# Side chains at the interface of a minibinder and a STAS domain

The target is a STAS domain-containing protein from Ideonella.

Target sequence: MSEPMAVQLEGGLGVVDAARQREQLIALLDSQPGDLRLDLARVDEADTSGVQLLLATDRSLRERGHRLHLVQLSPAVEQALRTYGLDAALTPYPAADAGEPA

Starting minibinder: SNESEDDFLDWEEFDYEIVAKLIAAVLKLKKSERRKAIRRLRREARVAETNAKLAKREGGEDSEEEVEFFRDRKKVYERAIKALQ

Modelled complex:
């Protein structure tokens, strides 16, 4: 069986879009039985609320025994993660954060 | 144990635990990078306040919920700044 396709998010990932993005992420978690793969290449704005949404999504997946994979990043998302030193914790490339204990 | 599907993105839990995780990550940065993080938090607290004012002025169907959301965002960022200083 192949890996699930990445879901592409568009627009903003931040406080202005938070309710919509939160609902979309919840729906994805309900429809995806395993790991969640997100393509963020077209997310043209990101703020701290968006970073918090990604952290919360990652935590929820970890609680299910799964992982969040950020398969591509826009410059806005990458810069937001780097600003807080979270780029390594949410490793943006295809490999999951290997070696993290369950 | 069964984690409920509804406890995933609770805005209250999201604020407290996620802010703590963000603060812990920023505390590992060197001083110059931590200052950048604090500057971003200050800017975003100001944007949240501006958005709260816009939501109140618009007076839309959900305006009171939007005002509280943006004001909570501002408070979360101010709490993080205090913890980082």
């Amino acid at each position: 069986m192949s890996e699930p396709m990445a879901v592409q998010l568009e627009g903003g990932l931040g406080v202005v879009d938070a309710a919509r993005q939160r609902e979309q992420l919840i729906a994805l978690l309900d429809s995806q039985p395993g790991d969640l793969r997100l393509d963020l290449a077209r997310v043209d704005e990101a703020d701290t609320s968006g970073v918090q949404l990604l952290l919360a999504t990652d935590r929820s997946l970890r609680e299910r025994g799964h992982r969040l994979h950020l398969v591509q990043l826009s410059p806005a998302v990458e810069q937001a993660l780097r600003t807080y030193g979270l780029d390594a914790a949410l490793t943006p490339y295809p490999a999951a954060d290997a070696g993290e204990p369950a | 144990s069964n984690e409920s599907e509804d406890d995933f993105l609770d805005w209250e839990e999201f604020d407290y635990e996620i802010v703590a995780k963000l603060i812990a990550a920023v505390l590992k940065l060197k001083k110059s990078e931590r200052r950048k993080a604090i500057r971003r938090l200050r800017r975003e607290a100001r944007v949240a306040e501006t958005n709260a004012k816009l939501a109140k002025r618009e007076g839309g169907e959900d305006s009171e919920e939007e005002v509280e959301f943006f004001r909570d965002r501002k408070k979360v960022y101010e709490r993080a700044i205090k913890a980082l200083q």

All structures here were computed, so every effect on binding is a prediction, not a measurement.

## 1. Tyrosine 77 to phenylalanine

Tyr77, in the binder's third helix, rested against target Thr48 and hydrogen-bonded to the backbone of target Ser49. With phenylalanine there, predicted binding underperformed the starting design, which remained the current lead.

The ring still met Thr48, but the hydrogen bond was gone. Phenylalanine is tyrosine without its hydroxyl, so that polar group probably contributed to binding.

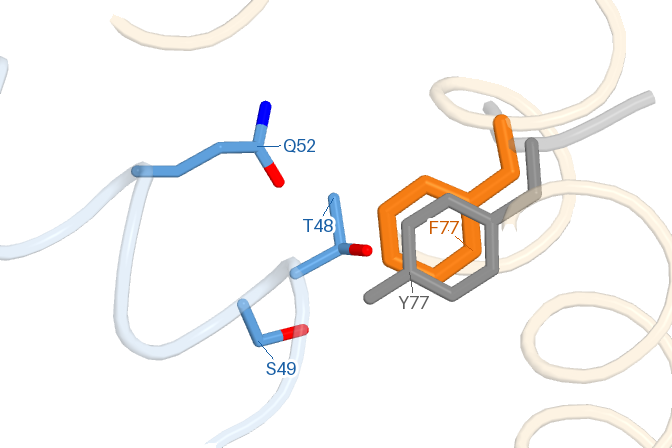
Tyrosine 77 to phenylalanine near target Thr48, Ser49 and Gln52, with the old side chain gray, the new one orange and target residues blue. Only one of the repeated predictions is pictured each time, with dashes for its possible hydrogen bonds; some don't hold up in repeat predictions, and the text doesn't count them.

## 2. Alanine 25 to valine

Ala25, in the binder's first helix, lay against target Leu86. The valine variant seemed, in the model, to bind far less strongly than the current lead.

Valine kept the Leu86 contact, while binder Leu9 lost its packing against target Arg22. The contacts explain little, though a branched side chain may have been too bulky here.

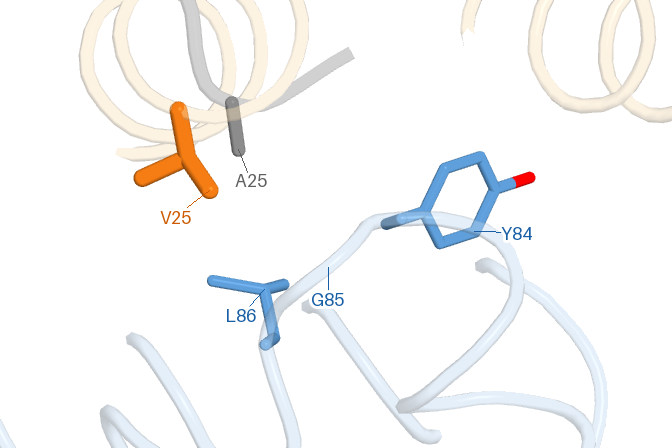
Alanine 25 to valine beside target Tyr84, Gly85 and Leu86.

## 3. Leucine 22 to alanine

Binder Leu22, also in the first helix, packed against target Tyr84. For alanine, the predicted outcome was a large loss of affinity.

The variant could not be placed on the target with confidence. Leu22 was among the hydrophobic binder residues surrounding Tyr84, and trimming it to a methyl group probably left a gap beside the ring.

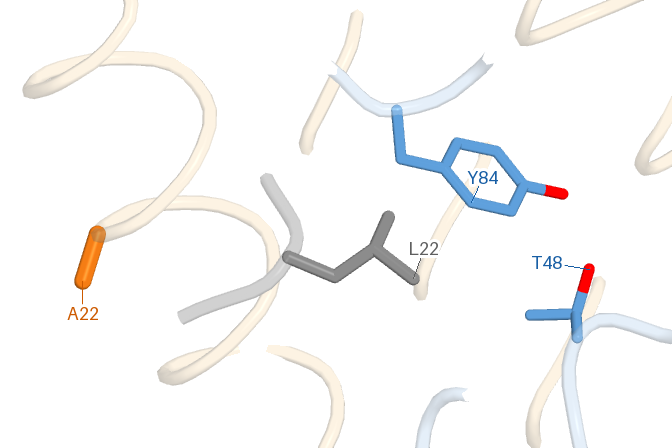
Leucine 22 to alanine, laid onto the earlier design's pose, with target Thr48 and Tyr84.

## 4. Tryptophan 11 to histidine

Trp11, in the binder's N-terminal loop, covered target Ala18, Arg22 and Leu53. The histidine variant's predicted binding paralleled that of the current lead, and the mutation was not kept.

Histidine only grazed Arg22, and binder Leu9 lost its backbone hydrogen bond to that residue. The contacts do not explain why this cost so little, but an extensive contact evidently need not be an essential one.

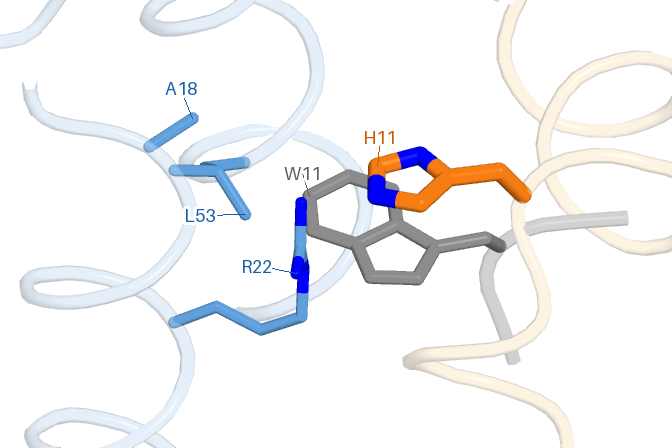
Tryptophan 11 to histidine near target Ala18, Arg22 and Leu53.

## 5. Leucine 41 to valine

Leu41, in the binder's second helix, leaned on target Tyr84. With valine, the binder was expected to hold the target less strongly than the current lead.

The Tyr84 contact survived. Valine is shorter and less comfortable in a helix than leucine, so looser packing or a less stable helix could have been responsible.

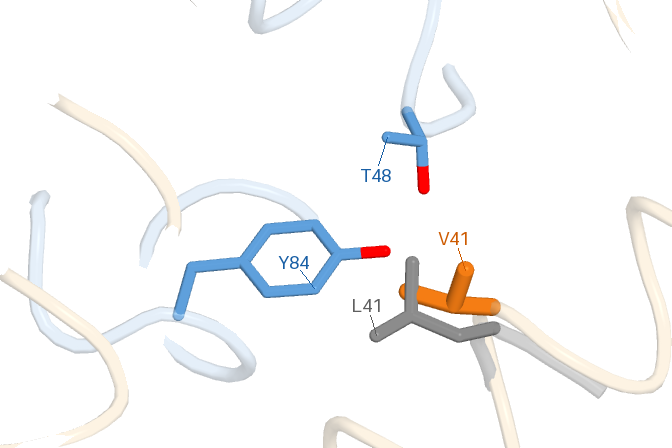
Leucine 41 to valine beside target Thr48 and Tyr84.

## 6. Isoleucine 18 to glutamate

Ile18, in the binder's first helix, sat against target Gln52, Leu55 and Ala56. For glutamate, the predicted outcome was essentially unchanged affinity, and the current lead stayed.

Glutamate touched the same residues and added a salt bridge to target Arg59. That attraction may have roughly offset the cost of putting a charge on a partly hydrophobic surface.

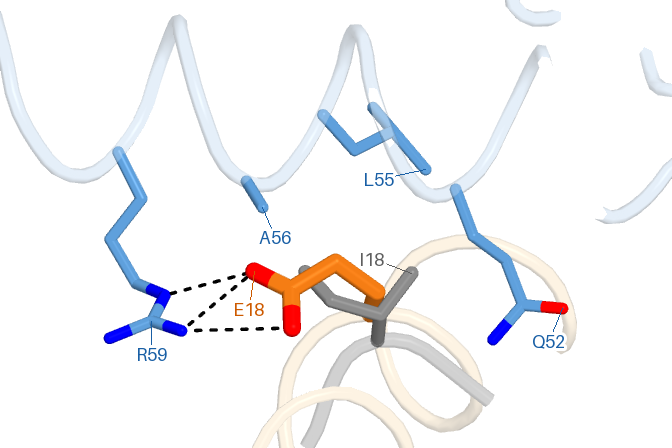
Isoleucine 18 to glutamate with target Gln52, Leu55, Ala56 and Arg59.

## 7. Alanine 37 to valine

Ala37, in the binder's second helix, lay against target Tyr84. The valine variant's computed binding fell far below that of the current lead.

No reliable bound arrangement emerged. Alanine lets a helix approach an aromatic ring closely, and valine's extra methyl groups probably obstructed that approach.

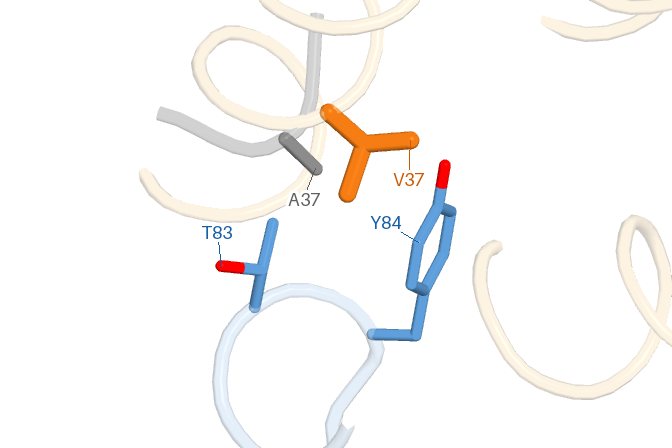
Alanine 37 to valine next to target Thr83 and Tyr84.

## 8. Arginine 73 to histidine

Arg73, in the binder's third helix, touched target Val15 and hydrogen-bonded to target Gln52. The histidine variant appeared, by prediction, to bind more strongly, and it became the current lead.

Histidine kept the Val15 contact and hydrogen-bonded to target Ser49 instead. The binder's N-terminal loop also shifted. Its Glu5 gained a backbone hydrogen bond to target Arg22, and its Phe8 gained packing on target Arg22 and Ala56. Meanwhile, binder Leu9 left target Arg22 and Ile26, and binder Phe14 left Ala56. A compact polar ring may have suited this site better than a long, flexible cation, though the loop's rearrangement could also have contributed.

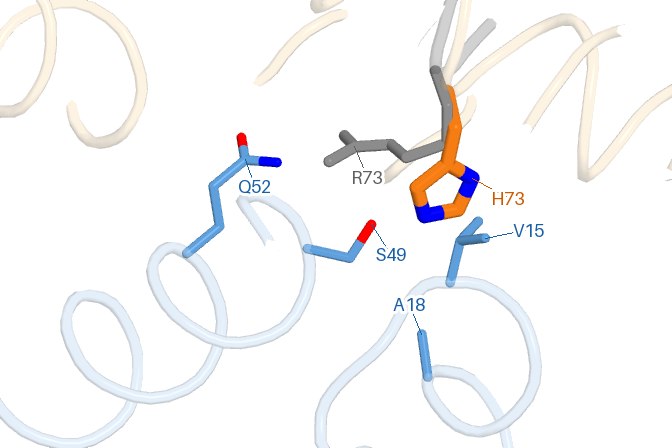
Arginine 73 to histidine among target Val15, Ala18, Ser49 and Gln52.

## 9. Isoleucine 18 to arginine

In the current lead, which now carried His73, binder Ile18 contacted target Gln52, Leu55, Ala56 and Arg59. For arginine, the predicted outcome was a steep drop in affinity.

The packing at this position disappeared, and the new positive charge sat close to Arg59. Since glutamate had been tolerated here, repulsion was a likelier cause than the mere presence of a charge.

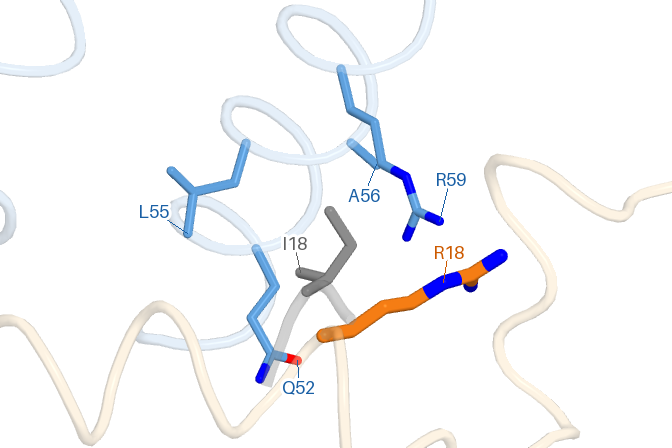
Isoleucine 18 to arginine with target Gln52, Leu55, Ala56 and Arg59.

## 10. Phenylalanine 8 to tyrosine

Phe8, in the binder's N-terminal loop, nestled among target Arg22, Ile26, Leu29, Ala56 and Thr57, and its backbone hydrogen-bonded to target Arg59. The tyrosine variant's modelled binding underperformed the current lead.

Tyrosine retained only the Arg22 contact, and binder Glu5 and Leu9 lost their backbone hydrogen bonds to that arginine. The largely hydrophobic pocket probably had neither room nor a partner for the added hydroxyl.

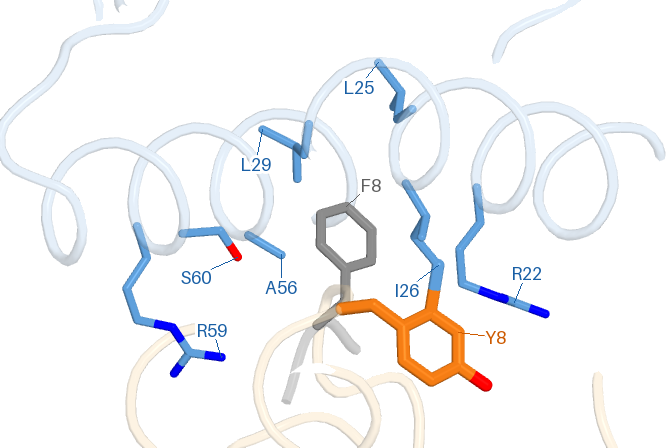
Phenylalanine 8 to tyrosine with target Arg22, Leu25, Ile26, Leu29, Ala56, Arg59 and Ser60.

## 11. Glutamate 44 to tryptophan

Glu44, in the binder's second helix, touched target Asp47 and Thr48 and hydrogen-bonded to the threonine's backbone and side chain, despite sharing a negative charge with Asp47. The tryptophan variant was predicted to bind far less strongly than the current lead.

The model found no convincing way to dock it. Any relief of repulsion was probably outweighed by the loss of glutamate's hydrogen bonds and by the bulk of the ring.

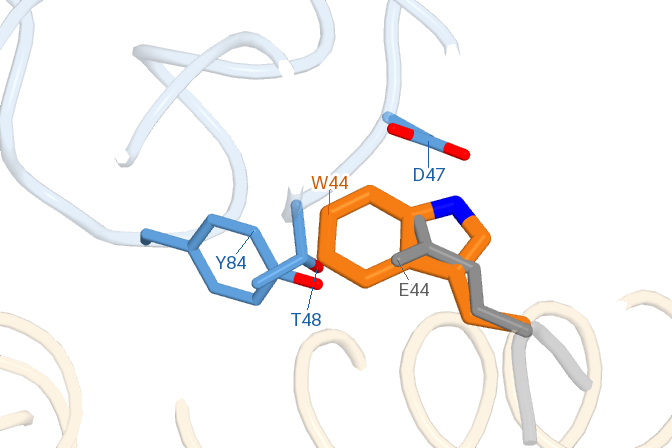
Glutamate 44 to tryptophan, laid onto the earlier design's pose, with target Asp47, Thr48 and Tyr84.

## 12. Leucine 9 to aspartate

Binder Leu9, in the N-terminal loop, lay across target Gln52, Leu53 and Ala56, with a backbone hydrogen bond to target Arg22. For aspartate, the predicted outcome was a loss of affinity.

Aspartate merely brushed Arg22, and neighboring binder Phe8 lost contact with target Ala56 and Thr57. A short, charged side chain was probably a poor match for this patch, and its effect seemed to spread along the loop.

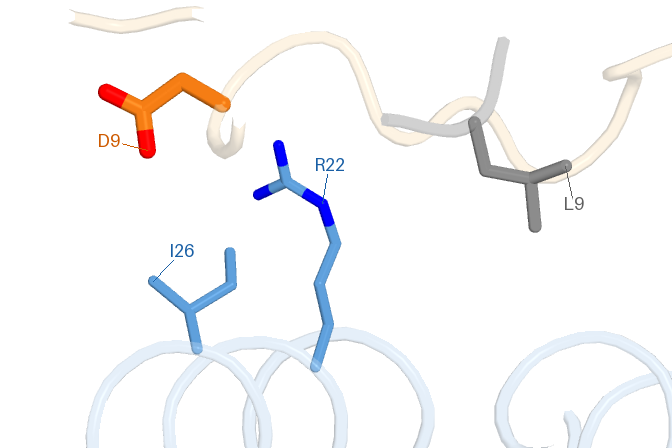
Leucine 9 to aspartate, with the old binder laid onto the new pose, near target Arg22 and Ile26.

## 13. Alanine 37 to serine

Binder Ala37 still sat against target Tyr84 in the current lead. With serine in its place, predicted binding underperformed that design.

Serine kept the Tyr84 contact and added a hydrogen bond to the backbone of target Thr83, while binder Leu9 lost contact with target Ala56. The new bond may not have repaid the cost of stripping water from the hydroxyl. Serine's small size could explain why it did less harm than valine.

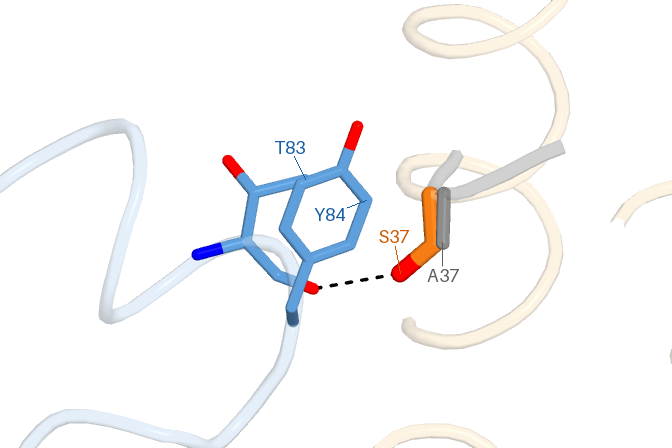
Alanine 37 to serine next to target Thr83 and Tyr84.

## 14. Glutamate 33 to tyrosine

Glu33, in the binder's second helix, made only glancing contact with target Thr83. The tyrosine variant seemed, in the model, to bind much less strongly than the current lead.

Tyrosine just skimmed target Arg82 and Thr83. Farther away, binder Leu9 lost target Gln52 and Leu53, and binder Asp7 gained a backbone hydrogen bond to target Ser60 but came close to the like-charged target Glu63. The local contacts do not account for so large an effect.

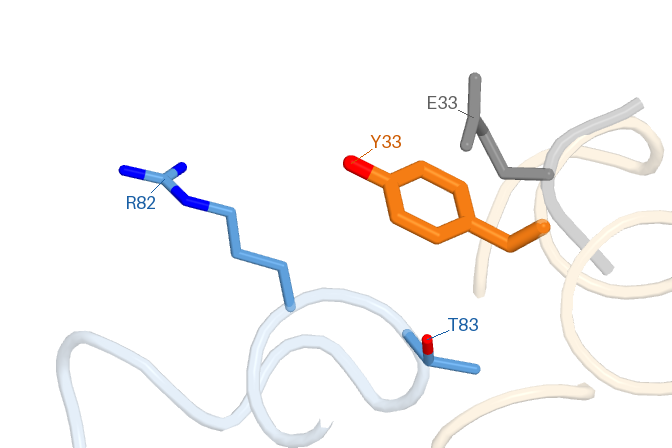
Glutamate 33 to tyrosine near target Arg82 and Thr83.

## 15. Alanine 37 to leucine

This mutation again replaced the binder methyl group that faced target Tyr84. For leucine, the predicted outcome was a large loss of affinity.

As with valine, the variant could not be confidently positioned. Leucine favors helices, so the shared problem was probably size rather than helix stability.

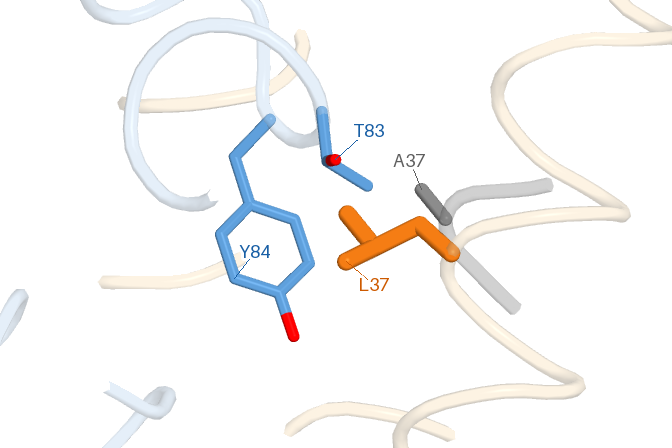
Alanine 37 to leucine, laid onto the earlier design's pose, with target Thr83 and Tyr84.

## 16. Phenylalanine 69 to tyrosine

Phe69, in the binder's third helix, rested on target Ala19. The tyrosine variant's predicted binding outperformed the current lead, and it took that design's place, keeping His73.

Tyrosine packed against target Val15 and Ala19 and hydrogen-bonded to the backbone of both. Binder Tyr77 also gained a hydrogen bond to target Asp47. The same mutation had been unfavorable at position 8, but here the hydroxyl found polar partners, which probably explained the difference.

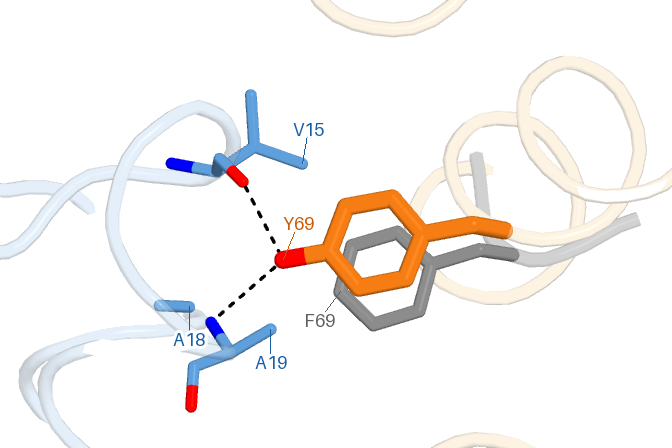
Phenylalanine 69 to tyrosine beside target Val15, Ala18 and Ala19.

## 17. Glutamate 3 to leucine

In the current lead, binder Glu3, near the N-terminus, formed a salt bridge with target Arg64 and a hydrogen bond with target Ser60. It also touched target Leu29 and made a backbone hydrogen bond to target Asp30. The leucine variant was expected to bind far less strongly.

Leucine kept only a faint contact with Leu29. Binder Phe8 lost target Thr57, and binder Leu9 lost target Gln52 and Leu53. The carboxylate had probably tethered the loop, helping to seat those hydrophobic side chains.

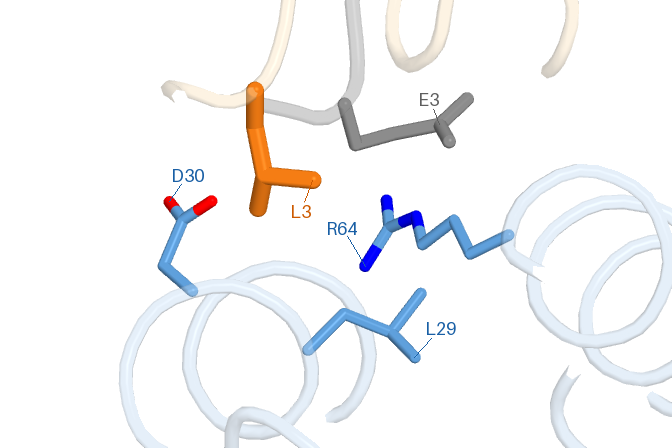
Glutamate 3 to leucine, with the old binder laid onto the new pose, near target Leu29, Asp30 and Arg64.

## 18. Glutamate 44 to tryptophan

This mutation was repeated with Tyr69 present in the binder. Glu44 retained its contacts with target Asp47 and Thr48 and now also hydrogen-bonded to target Tyr84. The predicted outcome for tryptophan was a large loss of affinity against the current lead.

Again there was no dependable bound structure. The gain at position 69 apparently could not compensate for putting a bulky ring in this polar site.

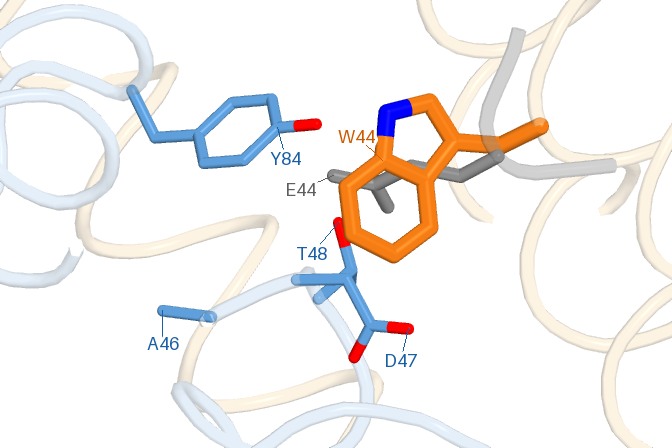
Glutamate 44 to tryptophan, laid onto the earlier design's pose, with target Ala46, Asp47, Thr48 and Tyr84.

## The resulting design

The best design carried two mutations, arginine 73 to histidine and phenylalanine 69 to tyrosine. Its interface was modelled with confidence, and its predicted binding far exceeded that of the starting design.

Final sequence: SNESEDDFLDWEEFDYEIVAKLIAAVLKLKKSERRKAIRRLRREARVAETNAKLAKREGGEDSEEEVEYFRDHKKVYERAIKALQ

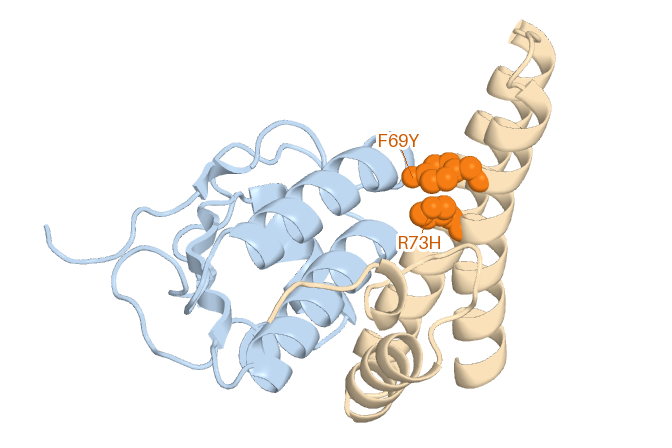
The whole final complex, with the target pale blue, the binder pale orange and the side chains that differ from the start shown as orange spheres.

## What this target wants from a binder

Around target Tyr84 and Leu86, the predictions favored a close hydrophobic fit, with leucine at binder positions 22 and 41 and alanine at 25 and 37. Shortening either leucine or enlarging either alanine was unfavorable.

From target Val15 and Ala19 across to Asp47, Thr48 and Ser49, they favored side chains that both packed and hydrogen-bonded: binder Tyr69, His73, Tyr77 and Glu44.

In the binder's N-terminal loop, they favored hydrophobic Phe8 and Leu9 near target Ala56, with acidic Glu3 reaching target Arg64. Binder position 11 tolerated histidine, and position 18 accepted isoleucine or glutamate.

The changes to avoid, by these predictions, were a positive charge facing target Arg59, added polarity at binder positions 8, 9 and 37, and a large aromatic ring at 33 or 44.